# Nanobody design against an NAD(P)-binding domain-containing protein

The target is an NAD(P)-binding domain-containing protein from an unclassified Pseudoclavibacter.

Target sequence: MRIAIAGSTGLVGRHVVREALAAGHDVLELSRQNGVDLTSPDGLPGRLEGVDAVVDVTQSPTLDETESTQFFTTVAGNLGDAAREAGVTRSVTLSIIGIDHVPDYGYYVAKLAQERTAIERGPAARILRAAQFLEFPGQMLDWNRDGDKVVIPELKTQPVAISEIARLLVRLADDRVPEAMVELAGPESGELTDFVRRVAEARGVEVEVIGVRASEGMADGVCLPGQNAIIAGPGFTDWLATQA

Starting nanobody, numbered sequentially from its first residue: QVQLVESGGGSVQAGGSLRLSCAASGSLKGFFLVGWFRQAPGKEREGVAALITGSGVTYYANSVKGRFTVSLDNAKNTVYLQMNSLKPEDTALYYCAARYLVVDAGDPDGPSYYWGQGTQVTVSA

The predicted pose of the binder on its target:
Amino acid sequence: MRIAIAGSTGLVGRHVVREALAAGHDVLELSRQNGVDLTSPDGLPGRLEGVDAVVDVTQSPTLDETESTQFFTTVAGNLGDAAREAGVTRSVTLSIIGIDHVPDYGYYVAKLAQERTAIERGPAARILRAAQFLEFPGQMLDWNRDGDKVVIPELKTQPVAISEIARLLVRLADDRVPEAMVELAGPESGELTDFVRRVAEARGVEVEVIGVRASEGMADGVCLPGQNAIIAGPGFTDWLATQA
Amino acid sequence: QVQLVESGGGSVQAGGSLRLSCAASGSLKGFFLVGWFRQAPGKEREGVAALITGSGVTYYANSVKGRFTVSLDNAKNTVYLQMNSLKPEDTALYYCAARYLVVDAGDPDGPSYYWGQGTQVTVSA
Repeated sequence: MRIAIAGSTGLVGRHVVREALAAGHDVLELSRQNGVDLTSPDGLPGRLEGVDAVVDVTQSPTLDETESTQFFTTVAGNLGDAAREAGVTRSVTLSIIGIDHVPDYGYYVAKLAQERTAIERGPAARILRAAQFLEFPGQMLDWNRDGDKVVIPELKTQPVAISEIARLLVRLADDRVPEAMVELAGPESGELTDFVRRVAEARGVEVEVIGVRASEGMADGVCLPGQNAIIAGPGFTDWLATQA
Repeated sequence: QVQLVESGGGSVQAGGSLRLSCAASGSLKGFFLVGWFRQAPGKEREGVAALITGSGVTYYANSVKGRFTVSLDNAKNTVYLQMNSLKPEDTALYYCAARYLVVDAGDPDGPSYYWGQGTQVTVSA
């Protein structure tokens, strides 16, 4: 198949490109480096001629609710409209588990708007709601550390390998998964604070990890996968053991 | 982009009080943490006080605990630092800072703090 990938230069996008090529597909990268501005509809249907499926893994340049909502709805709308005009038969959008239960987190409100736009305007829209990445606790340690302390939002999470996210996005694009909306998580659930403590220990870093309730739902498990979620890849414990 | 502007700095005698204000150009909704840092001449910038915007939970450096109070007025998009029982060692340039909540990873660089330009506090013996 010929698969167009929006957000192809980002962290997830690079994995999607690799997995699509490994599966024997042709890849079209929808990037500014290739002369594509997804915030504009101009010329986009022509770029998608001969494309069988589109995968959207775009990232907002901001976490602000208003700005990110505008970005995601503009991009998802332009991409959906252009895909339909070009005769693309399927669209796939990466989303996040639990976004519809955290109205007090503006970025999740924006992601929910992205989903709704993709479903309304994209051809045969498919949605993948993924858990946090296995790398996420280490990123939180790095981003939030202040000397010998690190403040971490309380979050029950079941993190998943980025490679498994990318593989499932490609399978959705290739019509290998029948469900229109699927969840994907890794096999090991836990508290983000505990995962951060374990990363710090593995790195030989002495910090006090301080958990805070940033949102009621996140601390109470709304970001955990449902009973019908696809569970794949290594758990955090096994994954962390492979990190030198 | 949200901009942060500090005010309320000045000179005061030891034992005195000052109230710093940090006005945001837009909503502070969606930020995880707003707070205050300070930097004395020749020293590294250090965290002074922080507020978790969703819960209202506050954190203080040990050196200021019991003397300083951070608060947030969402209607005015303003964060405050009430500084009581000031000591000469509190003399520093005080910066307002804010950081967005992140609960999923995109790029490995993550979010940065938004910083004000600072307001000087000088405490004389």

Every structure and every outcome on this page is computed, read from a structure prediction model's own score for the interface; nothing here has been measured.

## 1. Tyrosine 100, aspartate 104 and glycine 110

Three CDR3 mutations go into the starting design: tyrosine 100 to phenylalanine, aspartate 104 to glutamate, and glycine 110 to phenylalanine. Predicted affinity is lower, so the starting design remains the baseline. Tyr100 packs against target Leu63 and Asp64, while Phe100 keeps only Leu63. Glu104 stays against target Ile96, as Asp104 does. Phe110 gains packing on target Gln59 and Leu63, where Gly110 has only a marginal contact with Trp143. Next to it, contact with Trp143 passes from Pro111 to Ser112. Losing the polar hydroxyl of Tyr100 beside Asp64 may contribute, but the three changes are not separated.

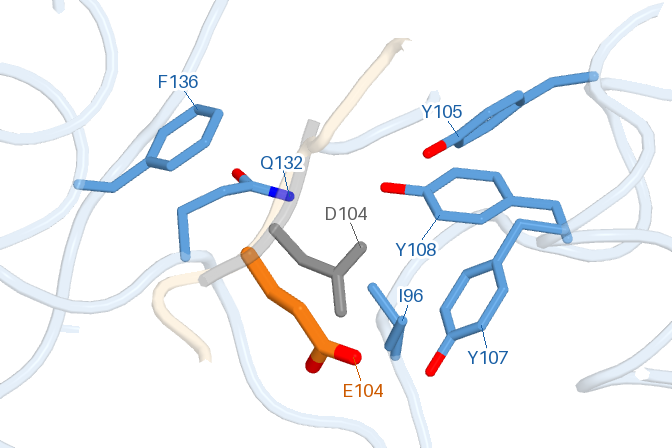
Close-up of aspartate 104 to glutamate, with the old side chain gray, the new one orange, and target residues including Ile96, Tyr108 and Gln132 blue. These views use one predicted model apiece and draw its polar contacts as dashes; the text goes by what most predictions agree on, which may be fewer bonds.

## 2. Phenylalanine 32, valine 103 and alanine 105

This design combines phenylalanine 32 to tryptophan in CDR1 with valine 103 to leucine and alanine 105 to phenylalanine in CDR3. Predicted affinity is higher, and the design becomes the new baseline. Phe32 already lies on target Val151, Pro153, Val212 and Ala214. Trp32 holds the first three, adds Ile152, and hydrogen-bonds to the backbone of Ala214. Leu103 keeps Val103's packing on target Tyr105, Tyr108 and Met218 and adds Pro153. Phe105 makes only a marginal contact, with Gln59, and Ser55 loses its hydrogen bond to the backbone of target Arg213. The larger nonpolar side chains at 32 and 103 probably help, though no variant tests either alone.

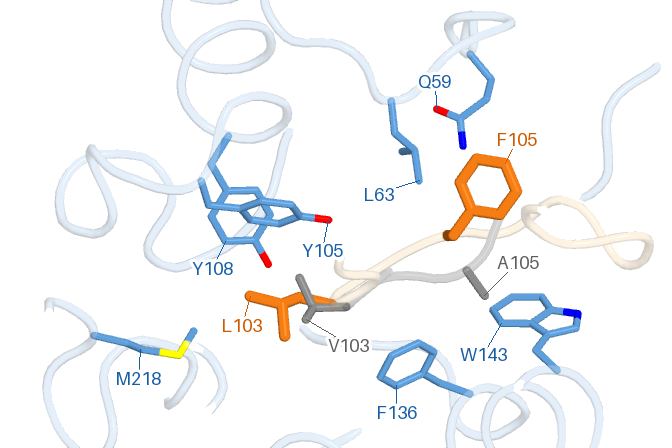
Close-up of valine 103 to leucine and alanine 105 to phenylalanine, with target residues including Tyr105, Tyr108 and Met218.

## 3. Leucine 101, valine 102 and glycine 106

The mutations here are leucine 101 to isoleucine, valine 102 to threonine, and glycine 106 to threonine, all in CDR3. The result is a lower predicted affinity, and the baseline is unchanged. Ile101 keeps the backbone hydrogen bond to target Tyr105 and the packing on Tyr105 and Pro153, but loses Ala214. Val102 sits on target Phe136 and Trp143; Thr102 retains only Trp143. Residue 106 has marginal contacts either way. A plausible reason is that threonine, being more polar, suits the aromatic surface under position 102 less well.

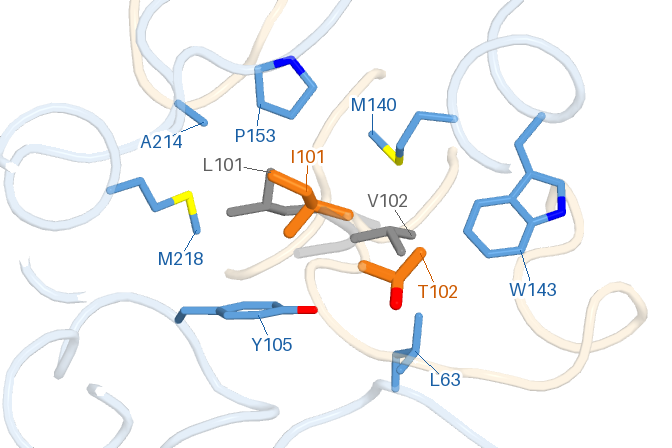
Close-up of leucine 101 to isoleucine and valine 102 to threonine, with target residues including Tyr105, Trp143, Pro153 and Ala214.

## 4. Tyrosine 59, arginine 99 and valine 102

Tyrosine 59 to arginine in CDR2 joins arginine 99 to aspartate and valine 102 to aspartate in CDR3. Predicted affinity is far lower; the baseline stands. The model finds no reliable placement for this variant, so there are no new contacts to read. In the baseline, Tyr59 packs on target Ile210, Arg99 hydrogen-bonds to Asn144 and to the backbone of Trp143, and Val102 rests on Phe136 and Trp143. Putting a negative charge against those two aromatic residues is a likely part of the problem, but all three positions change at once.

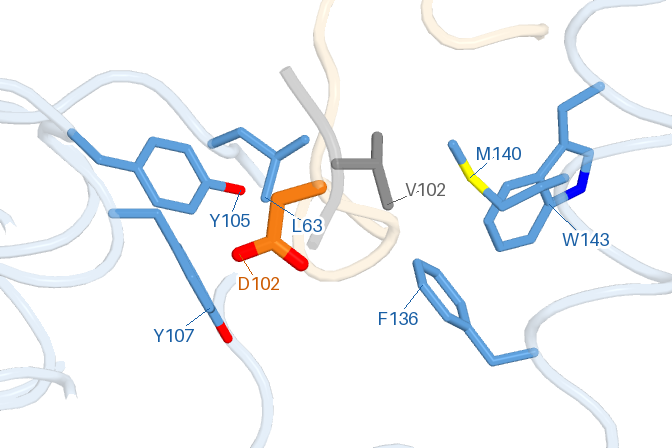
Close-up of valine 102 to aspartate, laid onto the earlier design's pose, with target residues including Phe136, Met140 and Trp143.

## 5. Serine 55, leucine 101 and leucine 103

Serine 55 to arginine in CDR2 is tried with leucine 101 to tyrosine and leucine 103 to aspartate in CDR3. This design has a much lower predicted affinity and is not carried forward. Again the model cannot settle on a pose. Ser55 has no steady target contact in the baseline, whereas Leu101 packs on target Tyr105, Pro153 and Ala214, and Leu103 on Tyr105, Tyr108, Pro153 and Met218. Aspartate brings charge to a largely nonpolar site at 103, which probably counts against it; the share of each mutation is unknown.

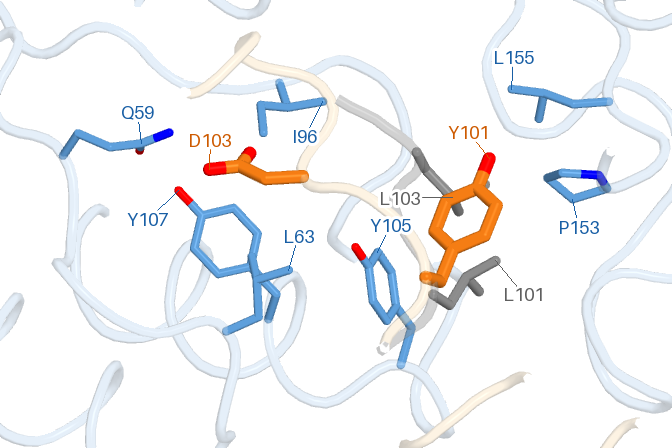
Close-up of leucine 103 to aspartate and leucine 101 to tyrosine, laid onto the earlier design's pose, with target residues including Tyr105, Pro153 and Leu155.

## 6. Glycine 56, aspartate 104 and glycine 110

The set is glycine 56 to aspartate in CDR2, with aspartate 104 to histidine and glycine 110 to aspartate in CDR3. Predicted affinity comes out lower, leaving the baseline in place. Asp104 packs on target Ile96; His104 moves to Tyr107. Neither Asp56 nor Asp110 makes a steady contact. Elsewhere, Ile52 loses Val212, and Leu101 loses its packing on Tyr105 and Ala214, while Trp32 gains a hydrogen bond to Asn144, Tyr114 gains one to Thr62, and the backbone of Leu103 gains one to Tyr108. These mixed changes do not explain the result.

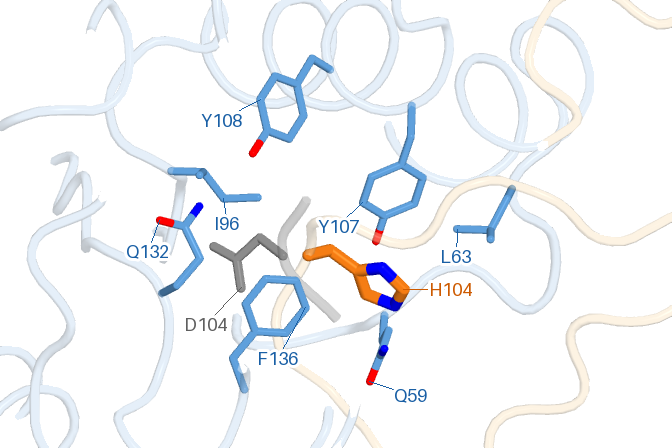
Close-up of aspartate 104 to histidine, with target residues including Ile96, Tyr107 and Gln132.

## 7. Glycine 54, leucine 103 and phenylalanine 105

Glycine 54 to serine in CDR2 accompanies leucine 103 to asparagine and phenylalanine 105 to tryptophan in CDR3. Despite many new contacts, predicted affinity is lower, and the baseline holds. Ser54 hydrogen-bonds to the backbone of target Arg213 and packs on Ala214. Trp105 reaches target Leu94 and Phe133. Asn103 adds hydrogen bonds to Tyr105 and Tyr108 and packs on Leu155, but gives up Leu103's packing on Tyr108 and Pro153. Polar asparagine may be a poor exchange for leucine at this mostly nonpolar site.

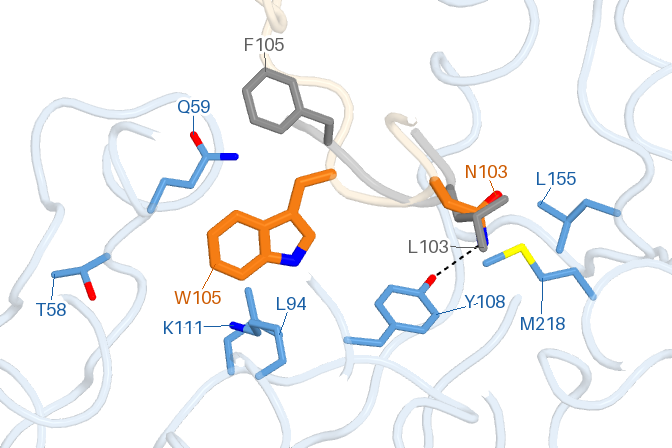
Close-up of leucine 103 to asparagine and phenylalanine 105 to tryptophan, with target residues including Leu94, Tyr108, Leu155 and Met218.

## 8. Leucine 101, aspartate 109 and proline 111

Three CDR3 positions change: leucine 101 to asparagine, aspartate 109 to asparagine, and proline 111 to serine. Predicted affinity drops sharply, so the baseline is kept. No dependable pose emerges. What is at stake is Leu101's packing on target Tyr105, Pro153 and Ala214 and Pro111's on Trp143; Asp109 makes only a marginal contact with Trp143. Replacing nonpolar side chains with polar ones at 101 and 111 likely weakens the fit, without showing which matters more.

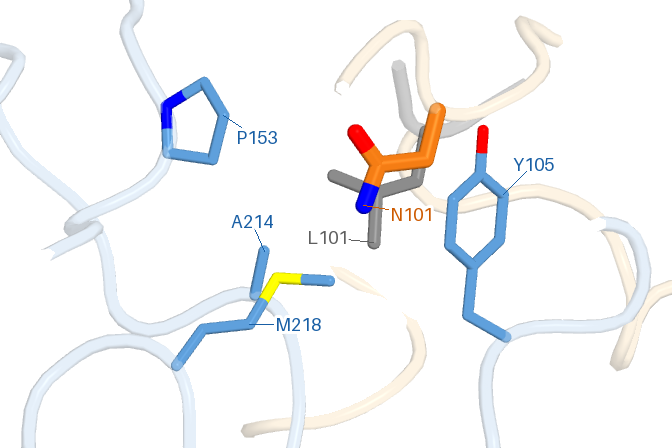
Close-up of leucine 101 to asparagine, with target residues Tyr105, Pro153, Ala214 and Met218.

## 9. Arginine 99, leucine 101 and proline 111

Here arginine 99 becomes histidine, while leucine 101 to valine and proline 111 to valine keep their sites nonpolar. The design is set aside, its predicted affinity far lower, and once more it has no trustworthy pose. Arg99 hydrogen-bonds to target Asn144 and the backbone of Trp143 in the baseline. Histidine is shorter and may not reach both, while valine is smaller than the leucine it replaces at 101. Either could contribute.

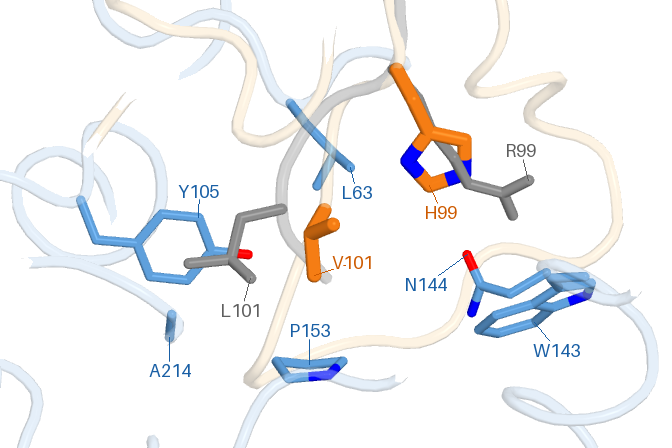
Close-up of leucine 101 to valine and arginine 99 to histidine, laid onto the earlier design's pose, with target residues including Tyr105, Trp143 and Asn144.

## 10. Glycine 54, tyrosine 100 and glycine 110

This design has glycine 54 to lysine in CDR2, plus tyrosine 100 to isoleucine and glycine 110 to arginine in CDR3. Predicted affinity is lower, and the baseline does not move. Lys54 forms a salt bridge with the target's Asp104. Arg110 hydrogen-bonds to target Tyr107 and the backbone of Ser60, and packs on Pro61, Thr62 and Leu63. Against these gains, Ile100 keeps Leu63 but loses Tyr100's packing on and hydrogen bond to Asp64, and Pro111 loses Trp143. Isoleucine cannot hydrogen-bond through its side chain, a possible cost here.

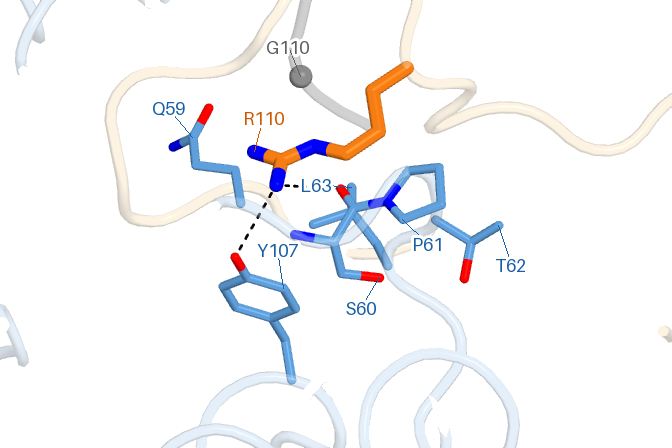
Close-up of glycine 110 to arginine, with the old binder laid onto the new pose and target residues including Ser60, Thr62 and Tyr107.

## 11. Leucine 101, phenylalanine 105 and glycine 110

Leucine 101 to proline, phenylalanine 105 to proline, and glycine 110 to aspartate are combined in CDR3. Predicted affinity is far lower than the baseline's, which stays. Pro101 keeps the backbone hydrogen bond and packing with target Tyr105 but loses Pro153 and Ala214. Pro105 gains Ile96, Gln132 and Phe133, Asp110 stays marginal to Trp143, and Tyr114 gains a hydrogen bond to Thr62. The smaller side chain at 101 may cost packing, yet the contacts alone hardly account for so large a drop.

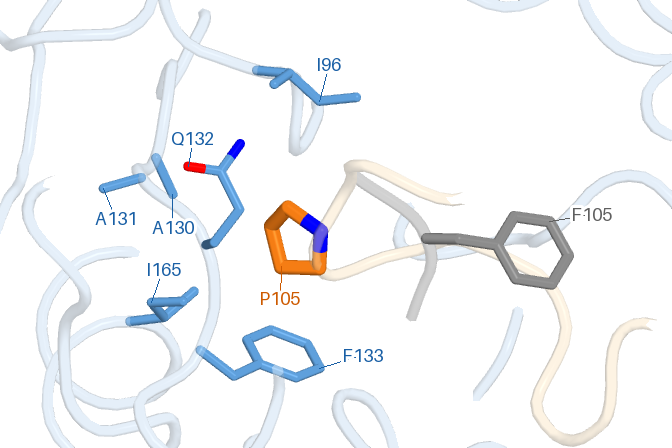
Close-up of phenylalanine 105 to proline, with the old binder laid onto the new pose and target residues including Ile96, Gln132 and Phe133.

## 12. Tyrosine 59, arginine 99 and tyrosine 100

Tyrosine 59 to aspartate in CDR2 meets arginine 99 to glycine and tyrosine 100 to asparagine in CDR3. Predicted affinity is again much lower, with no credible pose, and the baseline persists. The mutations remove the side chains that pack on target Ile210, hydrogen-bond to Asn144 and the backbone of Trp143, and engage Leu63 and Asp64. Glycine has no side chain to replace arginine's hydrogen bonds, a probable but not isolated cause.

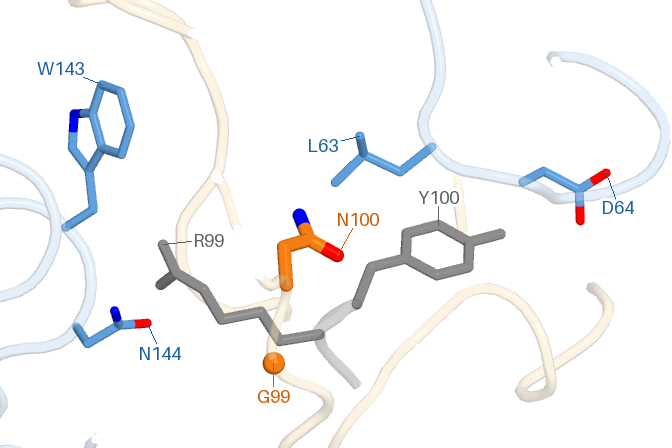
Close-up of tyrosine 100 to asparagine and arginine 99 to glycine, with target residues Leu63, Asp64, Trp143 and Asn144.

## 13. Leucine 33, valine 57 and aspartate 107

The mutations are leucine 33 to arginine in CDR1, valine 57 to isoleucine in CDR2, and aspartate 107 to glutamate in CDR3. Predicted affinity is higher, and this design becomes the baseline. Leu33 has no steady target contact; Arg33 forms a salt bridge with target Asp146. Ile57 packs on Val151, where Val57 has only a marginal contact with Val212. Glu107 remains marginal. Trp32 gains a hydrogen bond to Asn144 and Gln1 packs on Glu67, while Ile52 shifts from Val212 to Val151 and Leu101 loses packing on Tyr105 and Ala214. The opposite charges at 33 and Asp146 offer a likely reason, shared with the other changes.

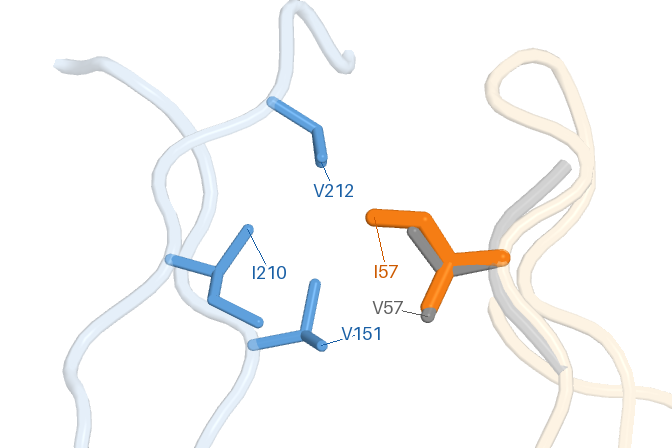
Close-up of valine 57 to isoleucine, with the old binder laid onto the new pose and target residues Val151, Ile210 and Val212.

## 14. Arginine 33, tyrosine 100 and leucine 103

Arginine 33 to aspartate in CDR1 is paired with tyrosine 100 to threonine and leucine 103 to serine in CDR3. The outcome is a far lower predicted affinity, and the baseline remains. Asp33 has no steady contact, so the salt bridge to target Asp146 is gone. Thr100 keeps Leu63 but not Asp64. Ser103 holds only Met218, losing Tyr105, Tyr108 and Phe136. Reversing the charge near Asp146 is probably unfavorable, as is the loss of nonpolar bulk at 103.

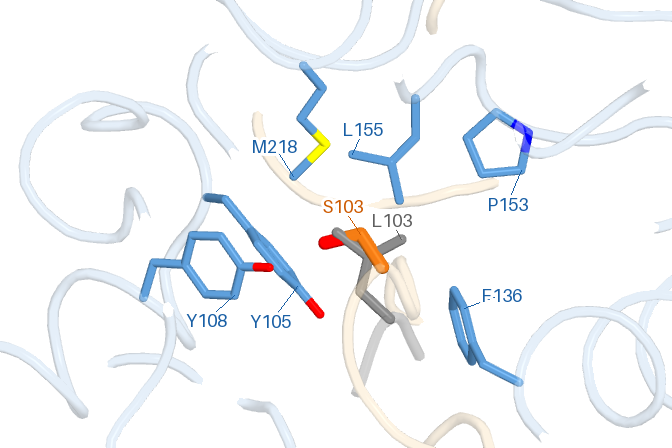
Close-up of leucine 103 to serine, with target residues including Tyr105, Tyr108, Phe136 and Met218.

## 15. Leucine 101, aspartate 104 and proline 108

In CDR3, leucine 101 to isoleucine and aspartate 104 to histidine are joined by proline 108 to serine. Predicted affinity is essentially unchanged, and the baseline is retained. Ile101 keeps the backbone hydrogen bond to target Tyr105 and the packing on Pro153, and adds packing on Tyr105 and Met140. His104 stays on Ile96 and gains Tyr107, but loses Asp104's packing and hydrogen bonds with Tyr108 and Gln132. Residue 108 has no steady contact in either design. Gains and losses may simply offset each other.

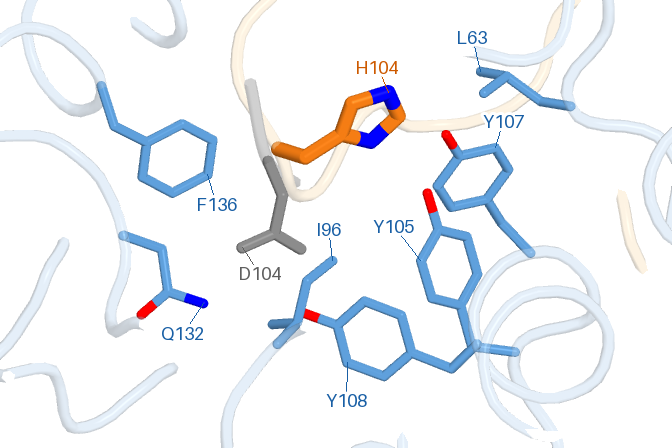
Close-up of aspartate 104 to histidine, with target residues including Ile96, Tyr107, Tyr108 and Gln132.

## 16. Glycine 106, glutamate 107 and proline 111

The CDR3 mutations are glycine 106 to proline, glutamate 107 to alanine, and proline 111 to arginine. Predicted affinity is far lower, so the baseline stays as it is. Pro106 packs on target Trp143, Ala107 gains Pro61, Thr62 and Leu63, and Arg111 keeps Trp143. Elsewhere Trp32 loses its hydrogen bond to Asn144, and Ser55 loses Val212. The contacts do not explain a drop of this size.

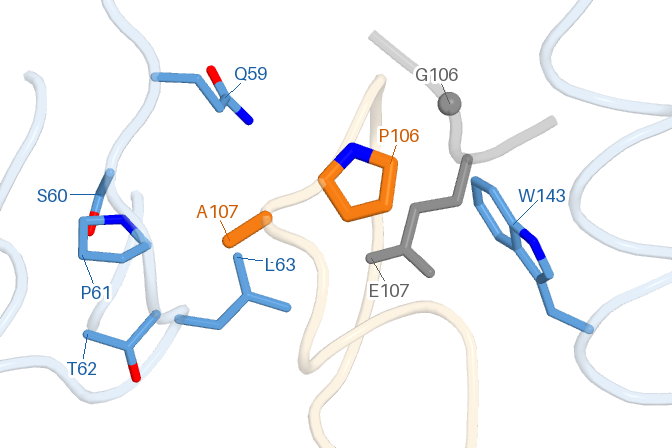
Close-up of glutamate 107 to alanine and glycine 106 to proline, with the old binder laid onto the new pose and target residues including Pro61, Leu63 and Trp143.

## The final design

The best design is the baseline set in section 13. It carries Trp32, Arg33, Ile57, Leu103, Phe105 and Glu107, and its predicted affinity is far higher than the starting design's, with moderate confidence in the modelled interface.

Final nanobody sequence: QVQLVESGGGSVQAGGSLRLSCAASGSLKGFWRVGWFRQAPGKEREGVAALITGSGITYYANSVKGRFTVSLDNAKNTVYLQMNSLKPEDTALYYCAARYLVLDFGEPDGPSYYWGQGTQVTVSA

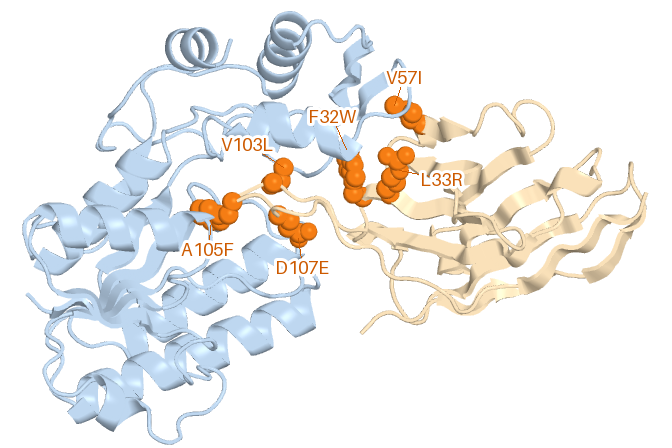
The whole final complex, with the target pale blue, the binder pale orange, and side chains that differ from the start shown as orange spheres.

## What this target wants from a binder

The predictions favor a nonpolar CDR3 core. Leucine at 103 belongs to a design that gains, and it meets target Tyr105, Tyr108, Phe136 and Met218; aspartate, asparagine and serine there all appear in designs that lose. Position 101 favors leucine, with isoleucine tolerated in one of two combinations, while tyrosine, asparagine, valine and proline all accompany large drops. Valine 102 and proline 111 are best left alone beside Trp143.

Around this core, specific polar groups seem to matter. Arg99 hydrogen-bonds to Asn144 and the backbone of Trp143, and every replacement tried coincides with a large loss. Tyr100 serves both Leu63 and Asp64, and none of its four substitutes keeps the Asp64 contact or improves a design. In CDR1, a broad aromatic such as Trp32 suits the patch of Val151, Pro153, Val212 and Ala214, and a positive charge at 33 suits Asp146.

What to avoid is acidic or small polar side chains in the nonpolar core, and negative charge at 33. New contacts are no guarantee either: substitutions at Gly54 and Gly110 add several without a predicted gain. Since mutations always come in threes, these lessons are leanings rather than proofs for single positions.